# Fitting a helical minibinder to a bacterial DNA-binding protein

The surface covered by this 79-residue minibinder lies on a bacterial DNA-binding protein. It runs from the target's N-terminal segment, across short helices and their connecting loop, to a pair of strands joined by a glycine-rich turn. The binder meets it with an N-terminal loop and two helices. All structures and binding effects described here are computed, not measured.

Target sequence: MDPNELISQAEAARIRKVTKQAIAKLVKSGRLRSISVGGHILIYRVDVENFQPKKAGRKKKDTIDDKN

Starting binder: EFIEDLPVPELEQELQYAIEDKIQIAAIIARYIELDRAGAISRAEYEWIMRLFRKYFKRAKENIKELKELIKKKKAQQQ

Structure prediction before any mutation:
């Protein structure tokens, strides 16, 4: 498997058997890295396949920055 | 969390998102066809993008079909 293979959020949702909205939330929070290709947000397949669901030790505090 | 466990209203929302995703992918494909015809991108870039987004378009269509079938199944079970 190419470690740099890019997939859509819809494909990520299919692989994980979750909603696309669940994947979009992970991307938005920074829990899945993303890249823009042709103005479209894609994610790495390897990150989707290796993603570990959030555990108690991973709080959202790291992703909330006051930049907004 | 798992898509098969969602109630019908939430599945219908997911179907709407899937339809919007397909429309967005189609728009990207159409845009790159136009850019290639105008000579605004290299042939190599065009072929790279099209290989990627044609695959995503196919997957988007399959996702819509699967969601529609799941919704129909759940509605029948509620009868």
């Amino acid at each position: 498997m190419d470690p740099n293979e890019l997939i859509s959020q819809a494909e990520a949702a299919r692989i994980r058997k979750v909603t696309k909205q669940a994947i979009a939330k992970l991307v938005k929070s920074g829990r899945l890295r993303s890249i823009s290709v042709g103005g479209h947000i894609l994610i790495y397949r390897v990150d989707v396949e290796n993603f570990q669901p959030k555990k108690a030790g991973r709080k959202k505090k790291d992703t909330i920055d006051d930049k907004n | 969390e798992f898509i098969e466990d969602l109630p019908v209203p939430e599945l219908e929302q997911e179907l709407q998102y899937a339809i919007e995703d397909k429309i967005q992918i189609a728009a990207i494909i159409a845009r790159y066809i136009e850019l290639d015809r105008a000579g605004a991108i290299s042939r190599a870039e065009y072929e790279w993008i099209m290989r990627l987004f044609r695959k995503y378009f196919k997957r988007a269509k399959e996702n819509i079909k699967e969601l529609k079938e799941l919704i129909k199944k759940k509605k029948a079970q509620q009868q």

## Round 1: I49F and F53K

Both changes fall in the binder's second helix, where I49 grazes target V37 and F53 rests against target V37 and H40. The pair is predicted to weaken binding, and no reliable pose emerges. A charged lysine may be a poor substitute on this nonpolar patch, although added bulk at position 49 could also be responsible.

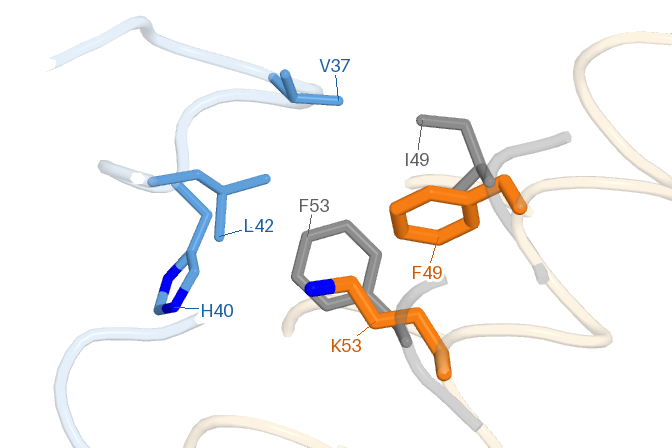
F53K and I49F laid onto the earlier pose near target V37, H40 and L42, with old side chains gray, new ones orange and target residues blue. Only one of the repeated predictions is pictured each time, with dashes for its possible hydrogen bonds; the text follows the consensus of the predictions, so the two can differ.

## Round 2: E14T

E14, in the binder's first helix, lies against target T19 and hydrogen-bonds to the backbone of target K20. With threonine, predicted affinity decreases and the binder's placement becomes uncertain. The shorter, branched side chain probably cannot reach as far, and it is also less suited to a helix.

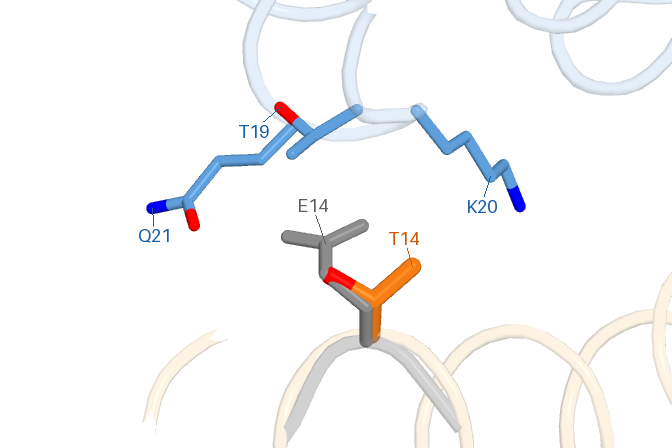
E14T laid onto the earlier pose beside target T19, K20 and Q21.

## Round 3: I28V and K55N

Binder I28, in the first helix, contacts target H40, while K55, in the second, forms a salt bridge with target E5. Predicted binding is essentially unchanged. Valine keeps the histidine contact and asparagine finds no lasting partner, which suggests that the salt bridge is dispensable. The starting design remains the best design so far.

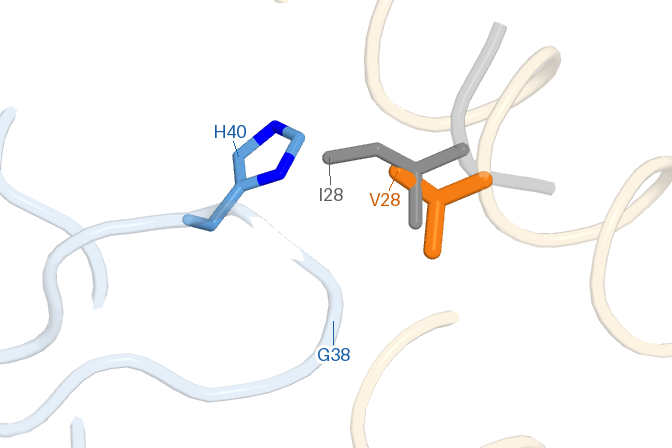
I28V beside target G38 and H40.

## Round 4: E1D

The binder's first residue brushes target K17, V18, T19 and A22. Shortening it to aspartate leaves the modelled interface about as good as before. D1 still skims target K17 and V18, and binder D21 gains a hydrogen bond to target H40. A loosely held terminus plausibly tolerates so modest a change, which is not kept.

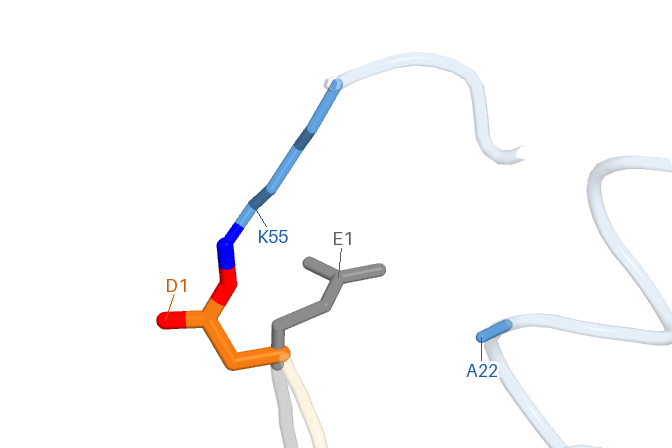
E1D with target A22 and K55.

## Round 5: E1K and R59A

The lightly engaged E1 reverses its charge. Binder R59, in the second helix, forms a salt bridge with target E11 but also sits near the positive target R14. Predicted affinity holds steady. K1 and A59 make only glancing contacts, while binder N63 settles against target R14. Losing an attraction and a repulsion together may roughly cancel. Neither change is carried forward.

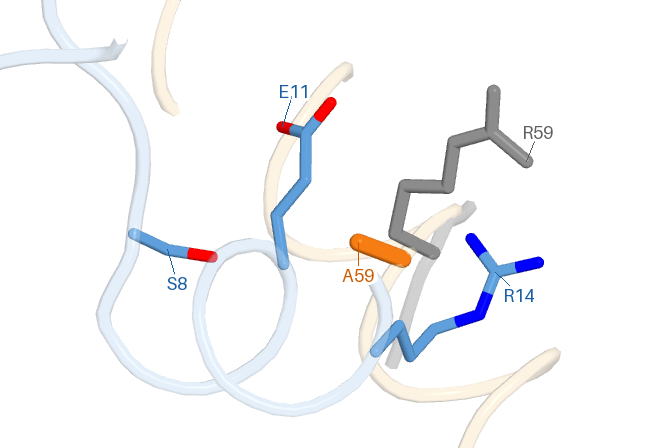
R59A near target S8, E11 and R14.

## Round 6: Q24Y and Y32E

In the binder's first helix, Q24 just reaches target H40 and Y32 covers target G38. This variant is predicted to bind more weakly, with no dependable pose. Glutamate may cover the exposed glycine turn poorly, or the new tyrosine may crowd the histidine; the two effects cannot be separated.

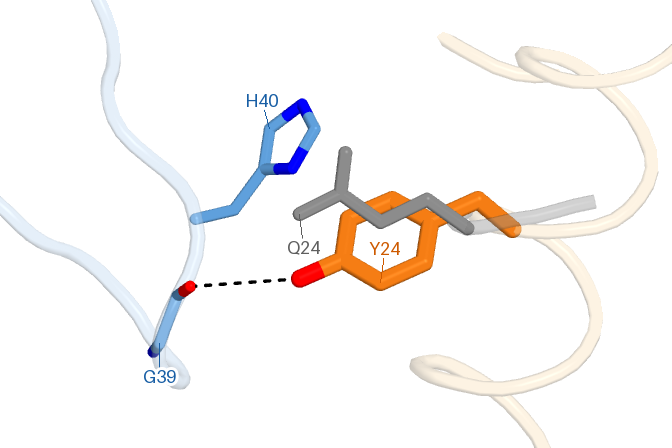
Q24Y beside target G39 and H40.

## Round 7: F53A

This change alone removes the binder ring that rests on target V37 and H40. The modelled interface deteriorates, and the complex cannot be placed with confidence. Together with round 1, this suggests that position 53 needs a substantial nonpolar side chain.

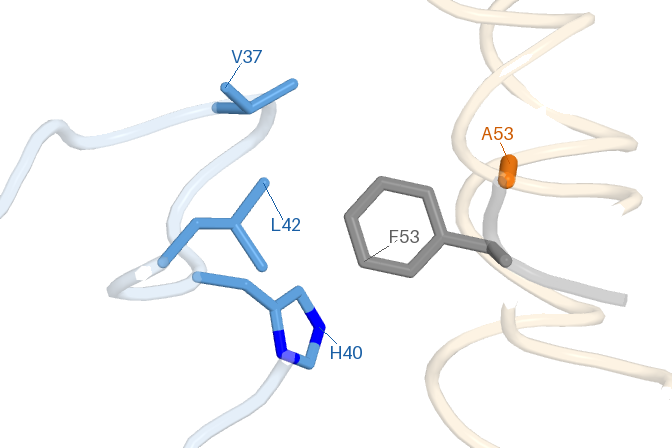
F53A facing target V37, H40 and L42.

## Round 8: L52F

Binder L52, in the second helix, sits against L42 on a target strand. Phenylalanine is expected to hurt, and it leaves the pose unresolved. The chemistry is still hydrophobic, so the likely difficulty is the size and rigid shape of the ring.

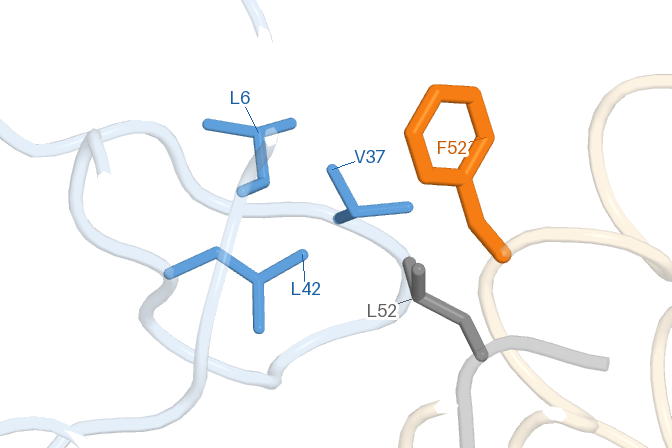
L52F near target L6, V37 and L42.

## Round 9: R59D

A short acid replaces the binder arginine that pairs with target E11 and lies near target R14. Predicted binding hardly moves, and the change is dropped. D59 now faces a like charge in target E11. Binder K55 loses its salt bridge and E14 its hydrogen bond, while binder E62 gains contact with target R14. These contacts do not readily explain the neutral result.

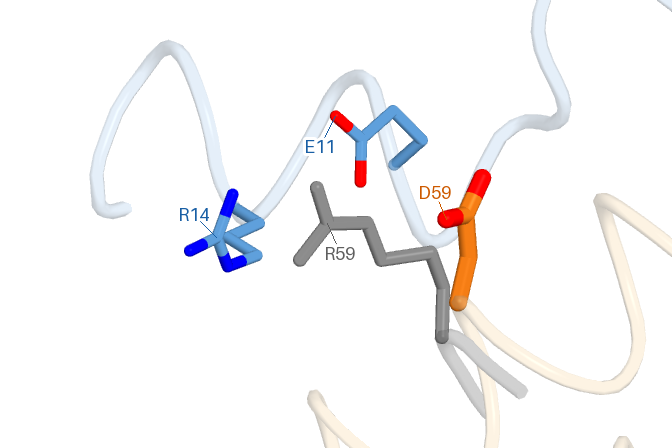
R59D with target E11 and R14.

## Round 10: E14Q and K55R

Binder E14 contacts target T19 and the K20 backbone, and binder K55 pairs with target E5. The two changes are predicted to strengthen binding, making this the best design so far.

Q14 stays against target T19 and hydrogen-bonds to target Q21. R55 bonds to the backbone of target L6, and binder R31 gains a bond to the backbone of target G38. Unlike threonine, glutamine preserves glutamate's reach, while arginine is well suited to donating hydrogen bonds to backbone carbonyls. Either change may account for the gain.

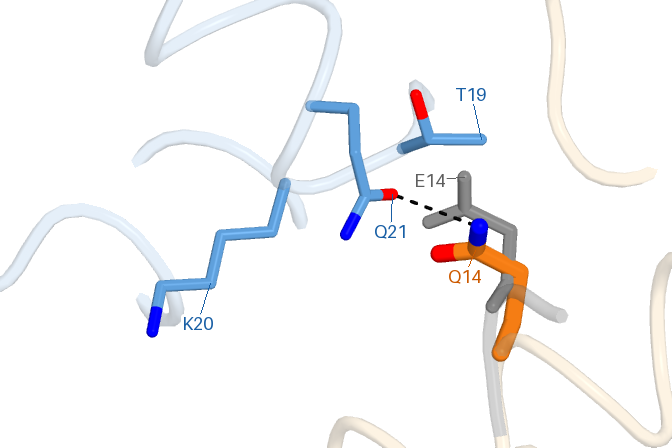
E14Q beside target T19, K20 and Q21.

## Round 11: L52V

In the best design so far, binder L52 makes only light contact with target V37 and L42. Predicted affinity nevertheless decreases with valine, and no trustworthy pose is found. Since both larger and smaller replacements fare worse, the site appears to favor leucine's particular shape, perhaps along with its preference for helices.

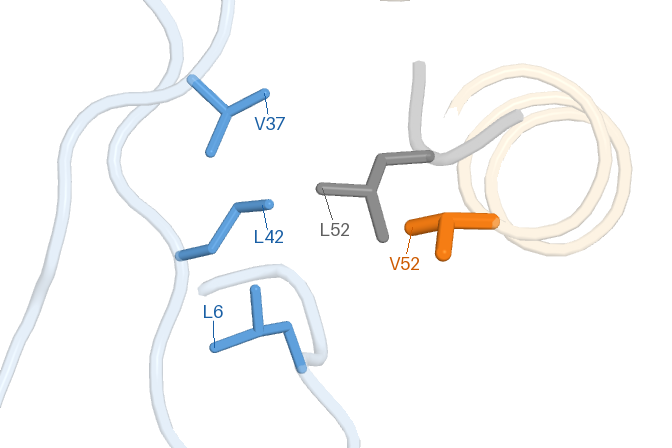
L52V near target L6, V37 and L42.

## Round 12: Y56L

Binder Y56, in the second helix, hydrogen-bonds to the backbone of target L6 and lies across target I7, S8 and L42. With leucine, the modelled interface improves greatly, and the change is kept.

L56 gives up the hydrogen bond but stays against target I7 and L42. Binder D21 and Q24 both gain hydrogen bonds to target H40, although binder W48 loses contact with target V37. The smaller aliphatic side chain probably lets the helices seat better, showing that a residue with many contacts need not be the best fit.

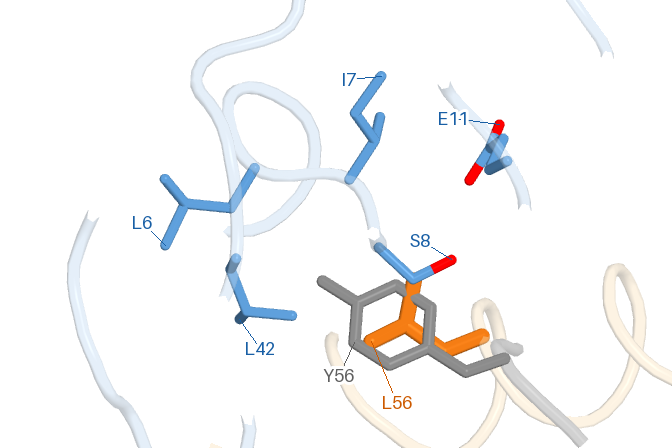
Y56L among target L6, I7, S8, E11 and L42.

## Round 13: Y17D

Binder Y17, in the first helix, leans on target Q21. Aspartate makes little difference to predicted binding and is not retained. D17 has no persistent partner, and the salt bridges from binder R55 and R59 to target E11 disappear, as does the packing of binder Q24 against target H40. These contacts seem to contribute little here.

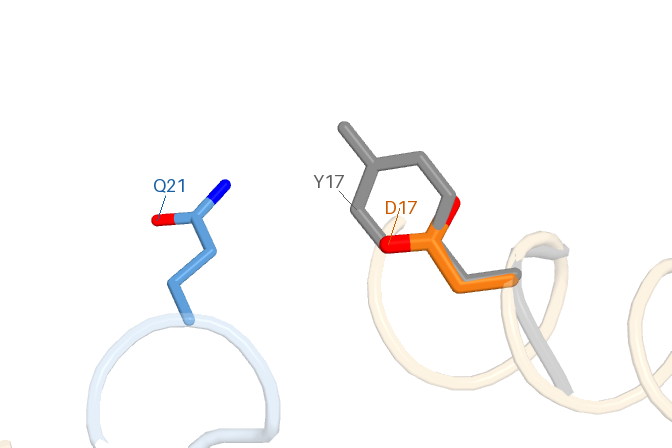
Y17D beside target Q21.

## Round 14: N63F

Further along the binder's second helix, N63 only skims target A10 and R14. The phenylalanine variant is predicted to bind more tightly and becomes the best design so far.

F63 lies against target R14, and binder D21 gains contact with target A10, while binder R55 loses its salt bridge to target E11. An aromatic ring can cover arginine's aliphatic stem or interact with its positive charge, either of which could explain the benefit.

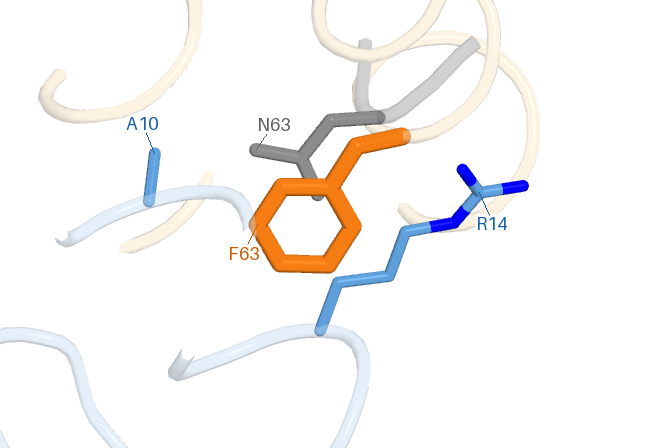
N63F next to target A10 and R14.

## Round 15: I3L and R59E

In the binder's N-terminal loop, I3 touches target K17 and shares a backbone hydrogen bond with it. Binder R59 lies against target E11, close to the like charge of target R14. Predicted affinity increases, and both changes are carried forward.

L3 keeps the backbone bond and extends its contacts to target V18 and T19. E59 forms a salt bridge with target R45, despite remaining near target E11. Binder F63 spreads onto target A10 and A13, and binder I25 meets target H40, while binder E62 loses a salt bridge to target R14. Better loop packing and the new charge pair are both plausible causes. Aspartate at position 59 was neutral earlier, so negative charge alone may not suffice.

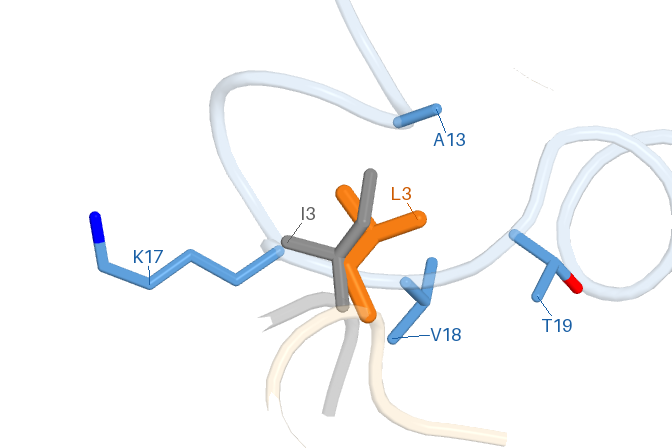
I3L near target A13, K17, V18 and T19.

## Round 16: E1Y and E66K

Binder E1 now shares a backbone hydrogen bond with target T19, and E66, in the second helix, forms a salt bridge with target R14. The modelled interface deteriorates sharply, and both changes are discarded.

K66 has no stable contact, and Y1 merely grazes the target. Binder F2 loses its contact with target V18, and binder L3 comes away from target K17. Repulsion between the new lysine and target R14 is a plausible cause. Position 1 tolerated aspartate and lysine earlier, but tyrosine may disturb the now more closely engaged loop.

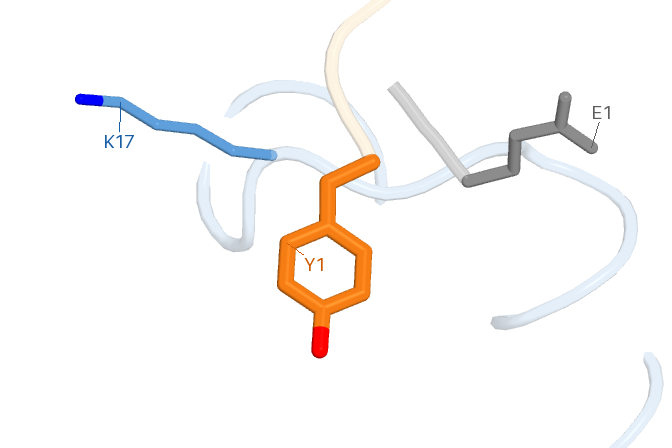
E1Y near target K17, with the old binder laid onto the new pose.

## The final design

The best design overall comes from round 15 and carries I3L, E14Q, K55R, Y56L, R59E and N63F. It has a confidently modelled interface and is predicted to bind much more tightly than the starting design.

Final binder: EFLEDLPVPELEQQLQYAIEDKIQIAAIIARYIELDRAGAISRAEYEWIMRLFRRLFKEAKEFIKELKELIKKKKAQQQ

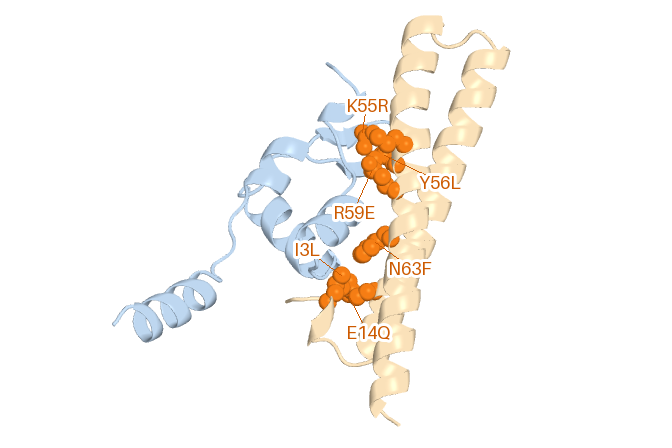
The final complex, with the target pale blue, the binder pale orange and the side chains that differ from the start shown as orange spheres.

## What this target wants from a binder

The predictions favor a closely fitted hydrophobic center: leucine at binder positions 52 and 56 and phenylalanine at 53, covering target L6, I7, V37, H40 and L42. They also favor an aromatic ring at binder position 63, against target A10, A13 and R14.

Around this center, the preferred design uses long polar side chains. Binder Q14 reaches target K20 and Q21, R55 bonds to the target's N-terminal backbone, and E59 and E66 pair with target R45 and R14. Binder L3 holds the loop along target K17 to T19. These residues were tested mainly in paired changes, so their individual value is less certain.

The predictions argue against phenylalanine or valine at binder position 52, alanine at 53, tyrosine at 56 and threonine at 14. They also disfavor the pairs I49F with F53K, Q24Y with Y32E, and E1Y with E66K. Overall, they reward fitting the nonpolar surface more consistently than preserving any one salt bridge.